# A minibinder against plant dihydroorotate dehydrogenase

The starting design is a 68-residue minibinder that lays its first strand alongside a strand of the target, mitochondrial dihydroorotate dehydrogenase (quinone) from flowering plants.

Target sequence, possibly a single domain: MLQGRKQLKDLVKKVQAARDEMQWGEEGPPPLLVKIAPDLSKEDLEDIAAVALALRLDGLIISNTTISRPDPVNKNPVSAESGGLSGKPLFNLSTNVLKEMYILTRGKIPLIGCGGISSGEDAYNKIRAGATLVQLYTAFAYGGPALIPQMKAELAECLERDGFKSIHEAVGANCR

Starting binder: SDDDEELKGSPIIMLEIVRDADGNIIGLLVYLANGKVIFLQKKEDPDYEPVVDVDDDGNATVTFVPKN

Co-folded model of the target and the binder:
Amino acid sequence: MLQGRKQLKDLVKKVQAARDEMQWGEEGPPPLLVKIAPDLSKEDLEDIAAVALALRLDGLIISNTTISRPDPVNKNPVSAESGGLSGKPLFNLSTNVLKEMYILTRGKIPLIGCGGISSGEDAYNKIRAGATLVQLYTAFAYGGPALIPQMKAELAECLERDGFKSIHEAVGANCR
Amino acid sequence: SDDDEELKGSPIIMLEIVRDADGNIIGLLVYLANGKVIFLQKKEDPDYEPVVDVDDDGNATVTFVPKN
Repeated sequence: MLQGRKQLKDLVKKVQAARDEMQWGEEGPPPLLVKIAPDLSKEDLEDIAAVALALRLDGLIISNTTISRPDPVNKNPVSAESGGLSGKPLFNLSTNVLKEMYILTRGKIPLIGCGGISSGEDAYNKIRAGATLVQLYTAFAYGGPALIPQMKAELAECLERDGFKSIHEAVGANCR
Repeated sequence: SDDDEELKGSPIIMLEIVRDADGNIIGLLVYLANGKVIFLQKKEDPDYEPVVDVDDDGNATVTFVPKN
């Protein structure tokens, strides 16, 4: 009885082994991150979470892109043009998956929330859903030092408003 | 194998889960720092082989073409 979970684990393990067999002249290998779409089934999320825990993955990226490939022969990248239509429903979809992954990984795997983040409050909501890394990716995606300070101030206001002393205290607060 | 050599040729930036039309996970796209993208199939098809296309913006797509 070969499960799709085992097959996925073997693929990721193959990549980990290839990385670990090479020395690129720096301190250890770079972290291995796995990006997942926000429209995966609950069974797939459970399989991915189990693999992440078993292999001690360095992080999971929960994207806000719902690009599905409904045809195995994908001749046209239509998904790239049609993706990301409405900001709020897509933000909520990816945030719900983020919460599910936080619960399934028991907070042990760093989760990276990306996409749809345009303010410190957006970042805060991802953090409350379980993201431990948001600001680095979001700040770079929306580019510019001015955006980073404004988002930091907004995030700090959210933390103070809700009585958190640090970002760490807020991580996964909505999942408890 | 040939995939093993390519995987070791450049730092791996990211893995991406790939699904078929039915939503089943069928493999991983492996993005390398040198710009190459490798597809690792979960289960090989005896009649089809995967082809990875990377567009001008760096977006990867996978298509399956008949063997022969």

Binder Leu15 makes backbone hydrogen bonds with target Leu33 and Lys35, while its side chain sits against target Val15, Leu32 and Val34. Along a target helix, binder Lys42 meets Gln7 and Leu11, and binder Lys8 forms a salt bridge with Glu21. Binder Arg19 pairs with target Asp39.

All structures here are predicted, and the binding outcomes are computed from them, not measured. Each variant makes substitutions in the baseline, the best binder so far.

## The paired strand and the target helix

Would changing leucine 15 to aspartate and lysine 42 to valine make a stronger or a weaker candidate?

Prediction: Weaker, it seems. The variant cannot be placed reliably on the target. Burying aspartate's charge among hydrophobic side chains is a plausible cost, though valine may contribute.

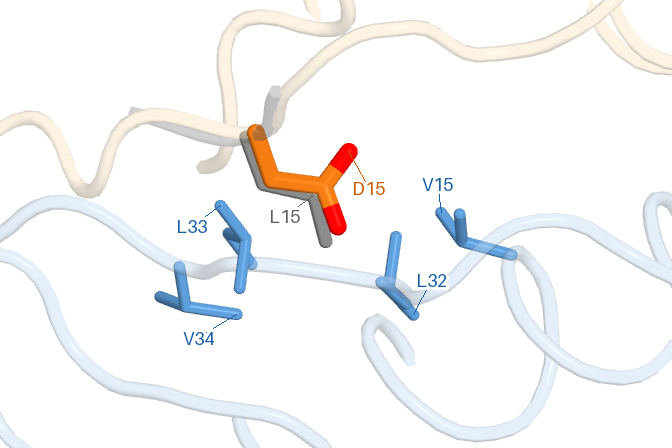
Leucine 15 to aspartate, with the old side chain gray, the new one orange, and target Val15, Leu32, Leu33 and Val34 blue. These views use one predicted model apiece and draw its polar contacts as dashes; the text follows the consensus of the predictions, so the two can differ.

Give a verdict on serine 10 to isoleucine with lysine 42 to leucine: tighter, looser, or the same binding?

Prediction: Looser. Binder Ile10 only grazes target Met22, and binder Leu42 keeps lysine's partners. Binder Lys8 loses its salt bridge, which may outweigh some new packing elsewhere.

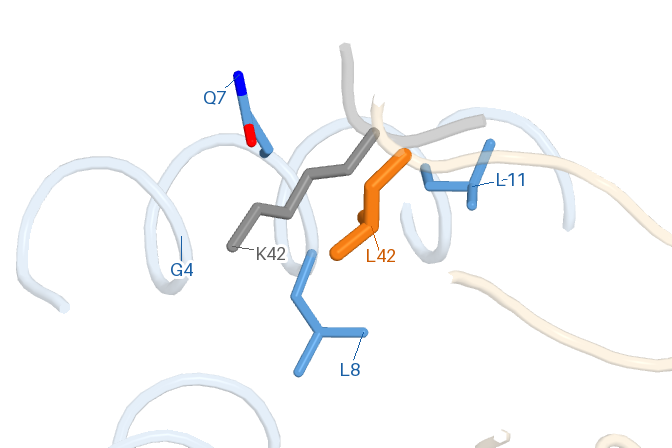
Lysine 42 to leucine, beside target Gln7, Leu8 and Leu11.

Is the interaction likely to be reinforced by arginine 19 to tryptophan with leucine 40 to tyrosine?

Prediction: No, likely undermined. No dependable binding arrangement emerges. Tryptophan cannot replace arginine's salt bridge to target Asp39, and either new ring could be hard to accommodate.

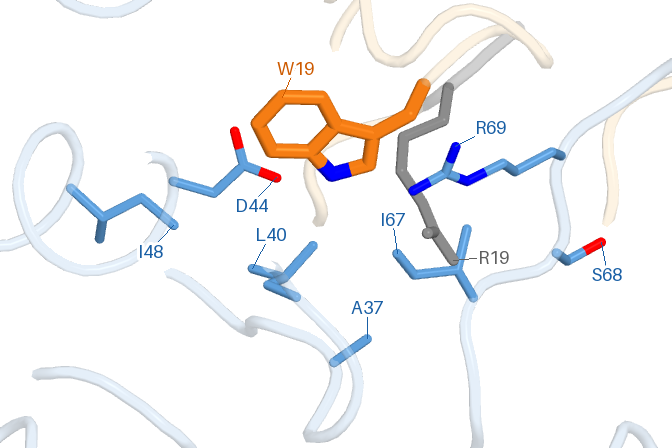
Arginine 19 to tryptophan, near target Leu40, Asp44 and Arg69.

What is the effect on binding of methionine 14 to leucine with glutamine 41 to phenylalanine?

Prediction: Neutral, so the baseline stays. Binder residue 14 trades target Lys35 and Ile61 for Leu33, apparently an even exchange. Binder Phe41, like the glutamine, only brushes target Leu11.

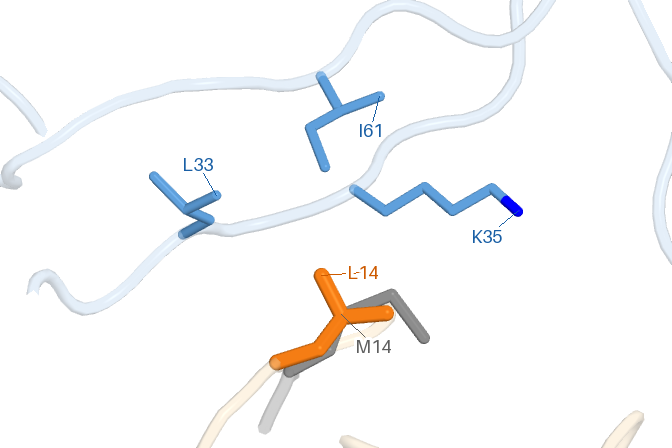
Methionine 14 to leucine, with target Leu33, Lys35 and Ile61.

Would changing leucine 32 to lysine and lysine 42 to tyrosine make a stronger or a weaker candidate?

Prediction: Much stronger, it seems, and both substitutions enter the baseline. Binder Tyr42 still meets target Gln7 and Leu11, perhaps covering them better with its broad ring. Binder Leu40 gains packing against target Leu11, and binder Arg19 switches its salt bridge from target Asp39 to Asp44. Binder residue 32 makes no lasting target contact in either form, but its contribution cannot be separated.

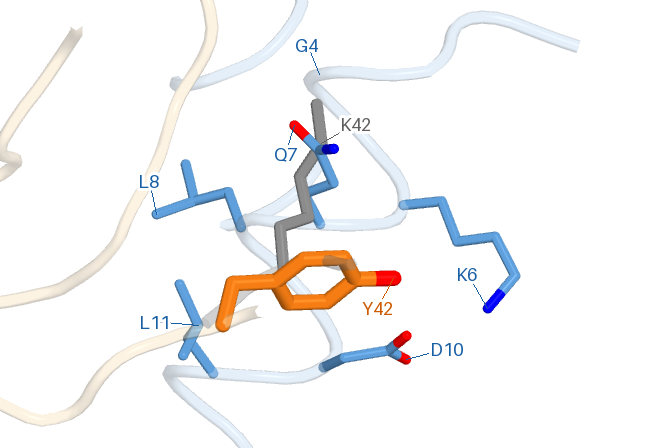
Lysine 42 to tyrosine, beside target Gln7, Asp10 and Leu11.

Is binding tighter, looser, or the same with leucine 15 to isoleucine and tyrosine 42 to leucine?

Prediction: Much looser. Binder Ile15 keeps the backbone hydrogen bonds but exchanges target Val15 and Leu32 for Val12, suggesting that branching nearer the backbone fits poorly. Binder Leu42 leaves target Leu11 for Leu8, and binder Lys8 loses its salt bridge.

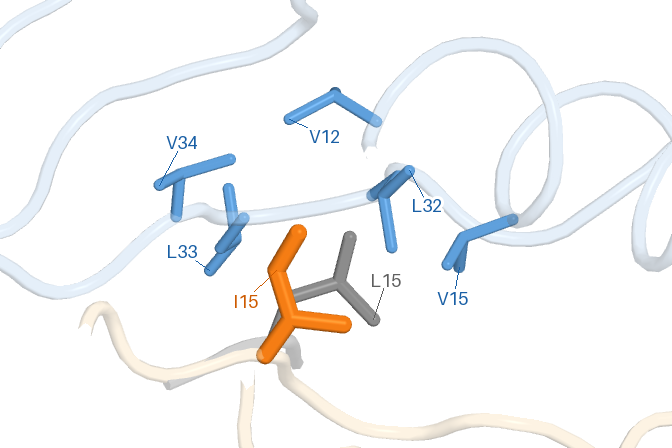
Leucine 15 to isoleucine, among target Val12, Val15, Leu32 and Val34.

Are proline 11 to arginine and isoleucine 17 to leucine likely to reinforce the interaction?

Prediction: No, they likely undermine it. Binder Arg11 retains target Trp24 and Pro30, but its loop may miss proline's rigidity. Binder Leu17 swaps target Leu8 for Ile36 and gains a backbone hydrogen bond. Meanwhile binder Arg19 returns from target Asp44 to Asp39 and approaches target Arg69, where like charges may repel.

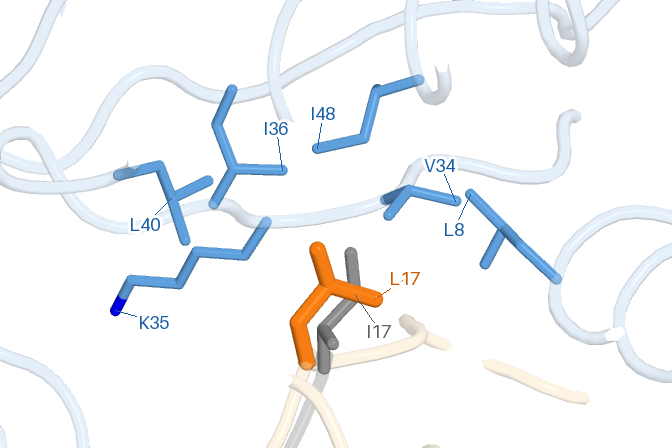
Isoleucine 17 to leucine, among target Leu8, Val34, Ile36 and Ile48.

## Along the helix face

How do isoleucine 38 to valine and tyrosine 42 to leucine affect binding?

Prediction: Negatively, and by a lot. Binder Leu42 still reaches target Gln7 and Leu11, yet binder Lys8 loses target Ala18 and Glu21. Binder residue 38 has no stable target contact before or after, so the missing ring is the likelier cause, though an effect on the fold remains possible.

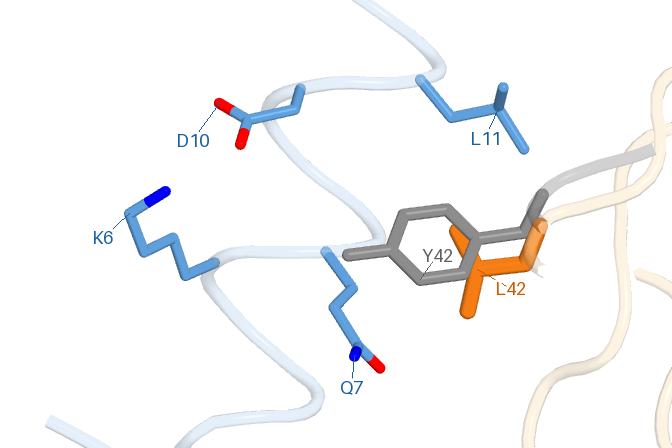
Tyrosine 42 to leucine, beside target Lys6, Gln7, Asp10 and Leu11.

Would a variant with lysine 8 to leucine and leucine 40 to valine be a stronger or a weaker candidate?

Prediction: Weaker, it seems. Uncharged binder Leu8 cannot form the salt bridge and merely skims target Ala18, Glu21 and Met22. The shorter binder Val40 keeps target Lys14 but loses Leu11. Either loss could matter.

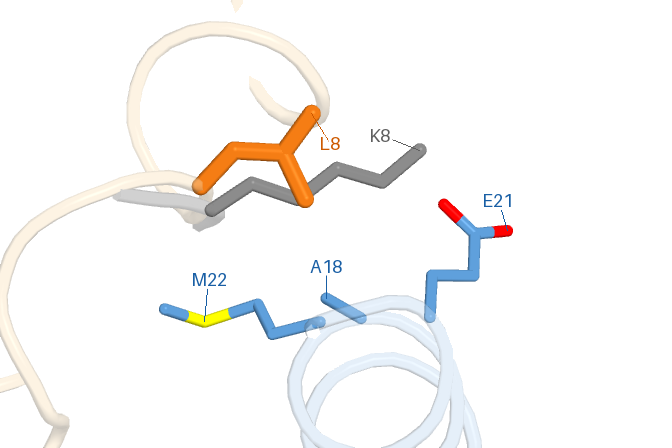
Lysine 8 to leucine, facing target Ala18, Glu21 and Met22.

## The central strand and the outlying loops

What is the verdict on leucine 15 to tryptophan with arginine 19 to lysine: tighter, looser, or the same?

Prediction: Much looser. The binder's position becomes uncertain. Tryptophan is probably too large for leucine's hydrophobic niche, and lysine, although positive, may not reproduce arginine's pairing with target Asp44.

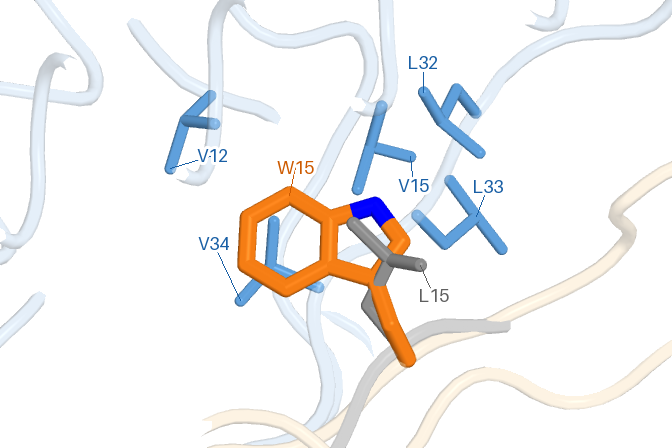
Leucine 15 to tryptophan, among target Val12, Val15, Leu32 and Val34.

Is the interaction likely to be reinforced by isoleucine 25 to glutamine with threonine 63 to phenylalanine?

Prediction: No, likely greatly undermined. Binder Gln25 gives up packing against target Leu8 for a hydrogen bond to Asp44, possibly a poor trade because water competes for such bonds. Binder Phe63 keeps target Pro77 but loses Lys75.

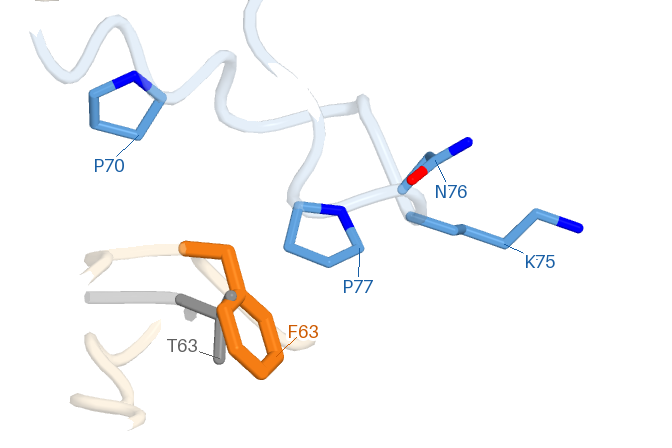
Threonine 63 to phenylalanine, near target Pro70, Lys75 and Pro77.

What is the effect on binding of glutamine 41 to tryptophan with threonine 63 to methionine?

Prediction: Positive, and both join the baseline. Binder Trp41, like the glutamine, scarcely reaches target Leu11, while binder Met63 lets go of target Lys75 and Pro77. Binder Met14 gains target Leu33, but other packing disappears. The contacts do not explain this gain.

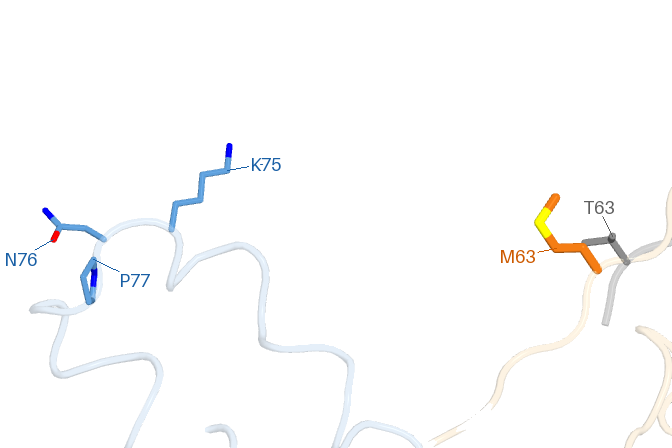
Threonine 63 to methionine, near target Lys75, Asn76 and Pro77.

On this baseline, would leucine 15 to isoleucine with tyrosine 42 to leucine make a stronger or a weaker candidate?

Prediction: Weaker, it seems. Binder Ile15 again trades target Val15 and Leu32 for Val12, while binder Leu42 keeps tyrosine's partners. The binder shifts, and its Lys8 loses the salt bridge. A new one between binder Asp4 and target Lys14 apparently does not compensate.

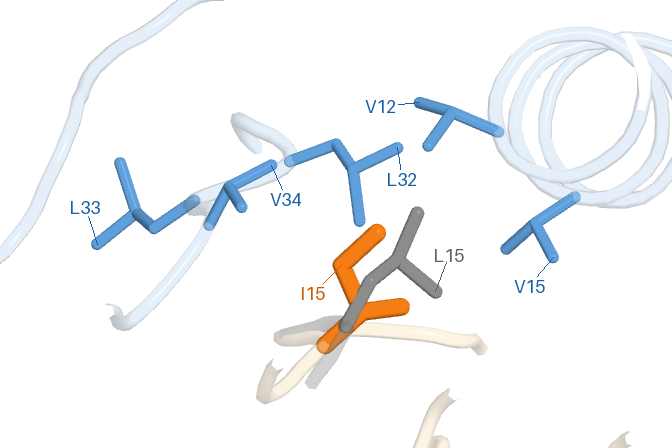
Leucine 15 to isoleucine, with target Val12, Val15, Leu32 and Val34.

## The binder's first helix and the flanks

Give a verdict on leucine 7 to phenylalanine with proline 11 to glutamate: tighter, looser, or the same binding?

Prediction: Much looser. Binder Phe7 still rests on target Ala18. Binder Glu11 keeps target Trp24 but loses Pro30, and binder Lys8 loses target Met22. A flexible, charged residue may suit this nonpolar patch less than proline, though phenylalanine's bulk could also interfere.

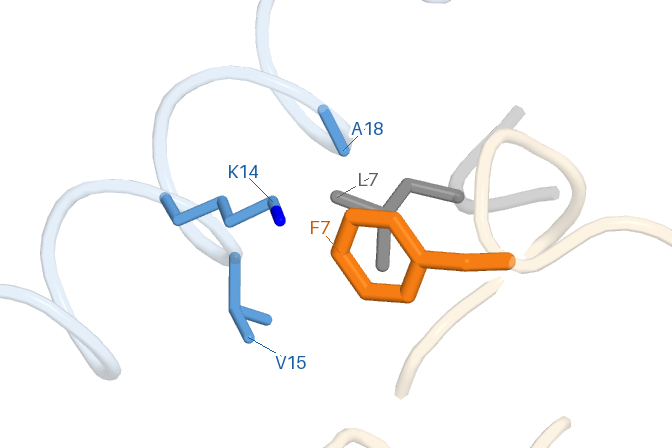
Leucine 7 to phenylalanine, facing target Lys14, Val15 and Ala18.

Are leucine 7 to proline and arginine 19 to glutamate likely to reinforce the interaction?

Prediction: No, they likely undermine it severely. The modelled complex is too uncertain to show contacts. Proline may disrupt the binder helix that meets target Ala18, and glutamate may repel target Asp44.

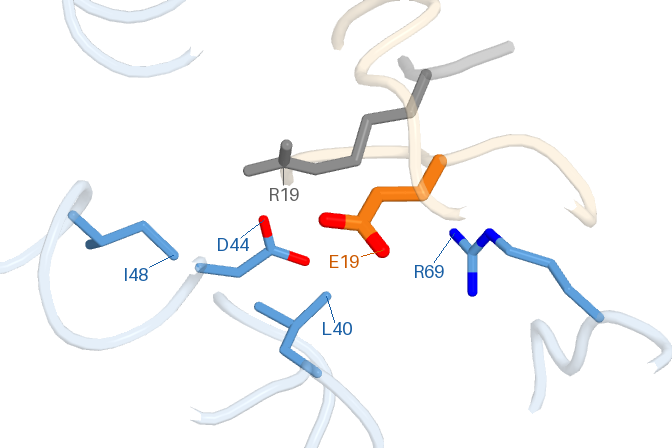
Arginine 19 to glutamate, near target Leu40, Asp44, Ile48 and Arg69.

## What this target wants from a binder

The best design carries leucine 32 to lysine, glutamine 41 to tryptophan, lysine 42 to tyrosine and threonine 63 to methionine. It is predicted to bind far better than the start, with a confidently modelled interface.

Final binder: SDDDEELKGSPIIMLEIVRDADGNIIGLLVYKANGKVIFLWYKEDPDYEPVVDVDDDGNATVMFVPKN

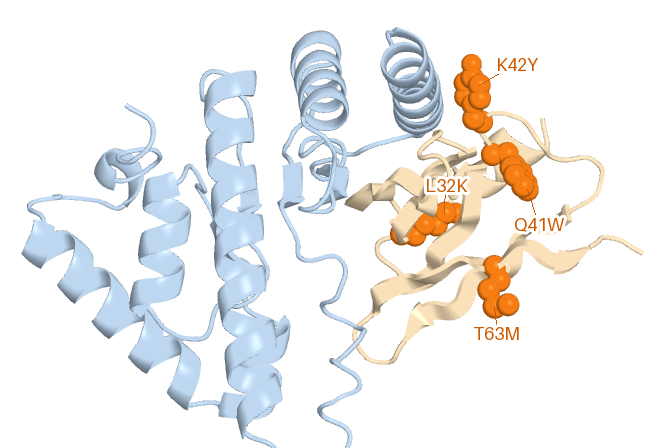
The final complex, with the target pale blue, the binder pale orange, and side chains that differ from the start as orange spheres.

Because substitutions come in pairs, preferences at single positions are inferences. The predictions favor a binder strand hydrogen-bonded to target Leu33 and Lys35, with leucine at binder position 15 and hydrophobic neighbors at 14 and 17. Against the target helix, they favor binder Tyr42, supported by nonpolar side chains at binder positions 7, 25 and 40. On the flanks, they favor binder Lys8 opposite target Glu21, binder Arg19 opposite target Asp44, and binder Pro11 against target Trp24 and Pro30. Binder Lys32, Trp41 and Met63 accompany gains without a clear interface role.

The predictions argue against charge, extra bulk or branching near the backbone at binder position 15, leucine at 42, proline in the binder's first helix, and giving up either the Glu21 or the Asp44 salt bridge to the target.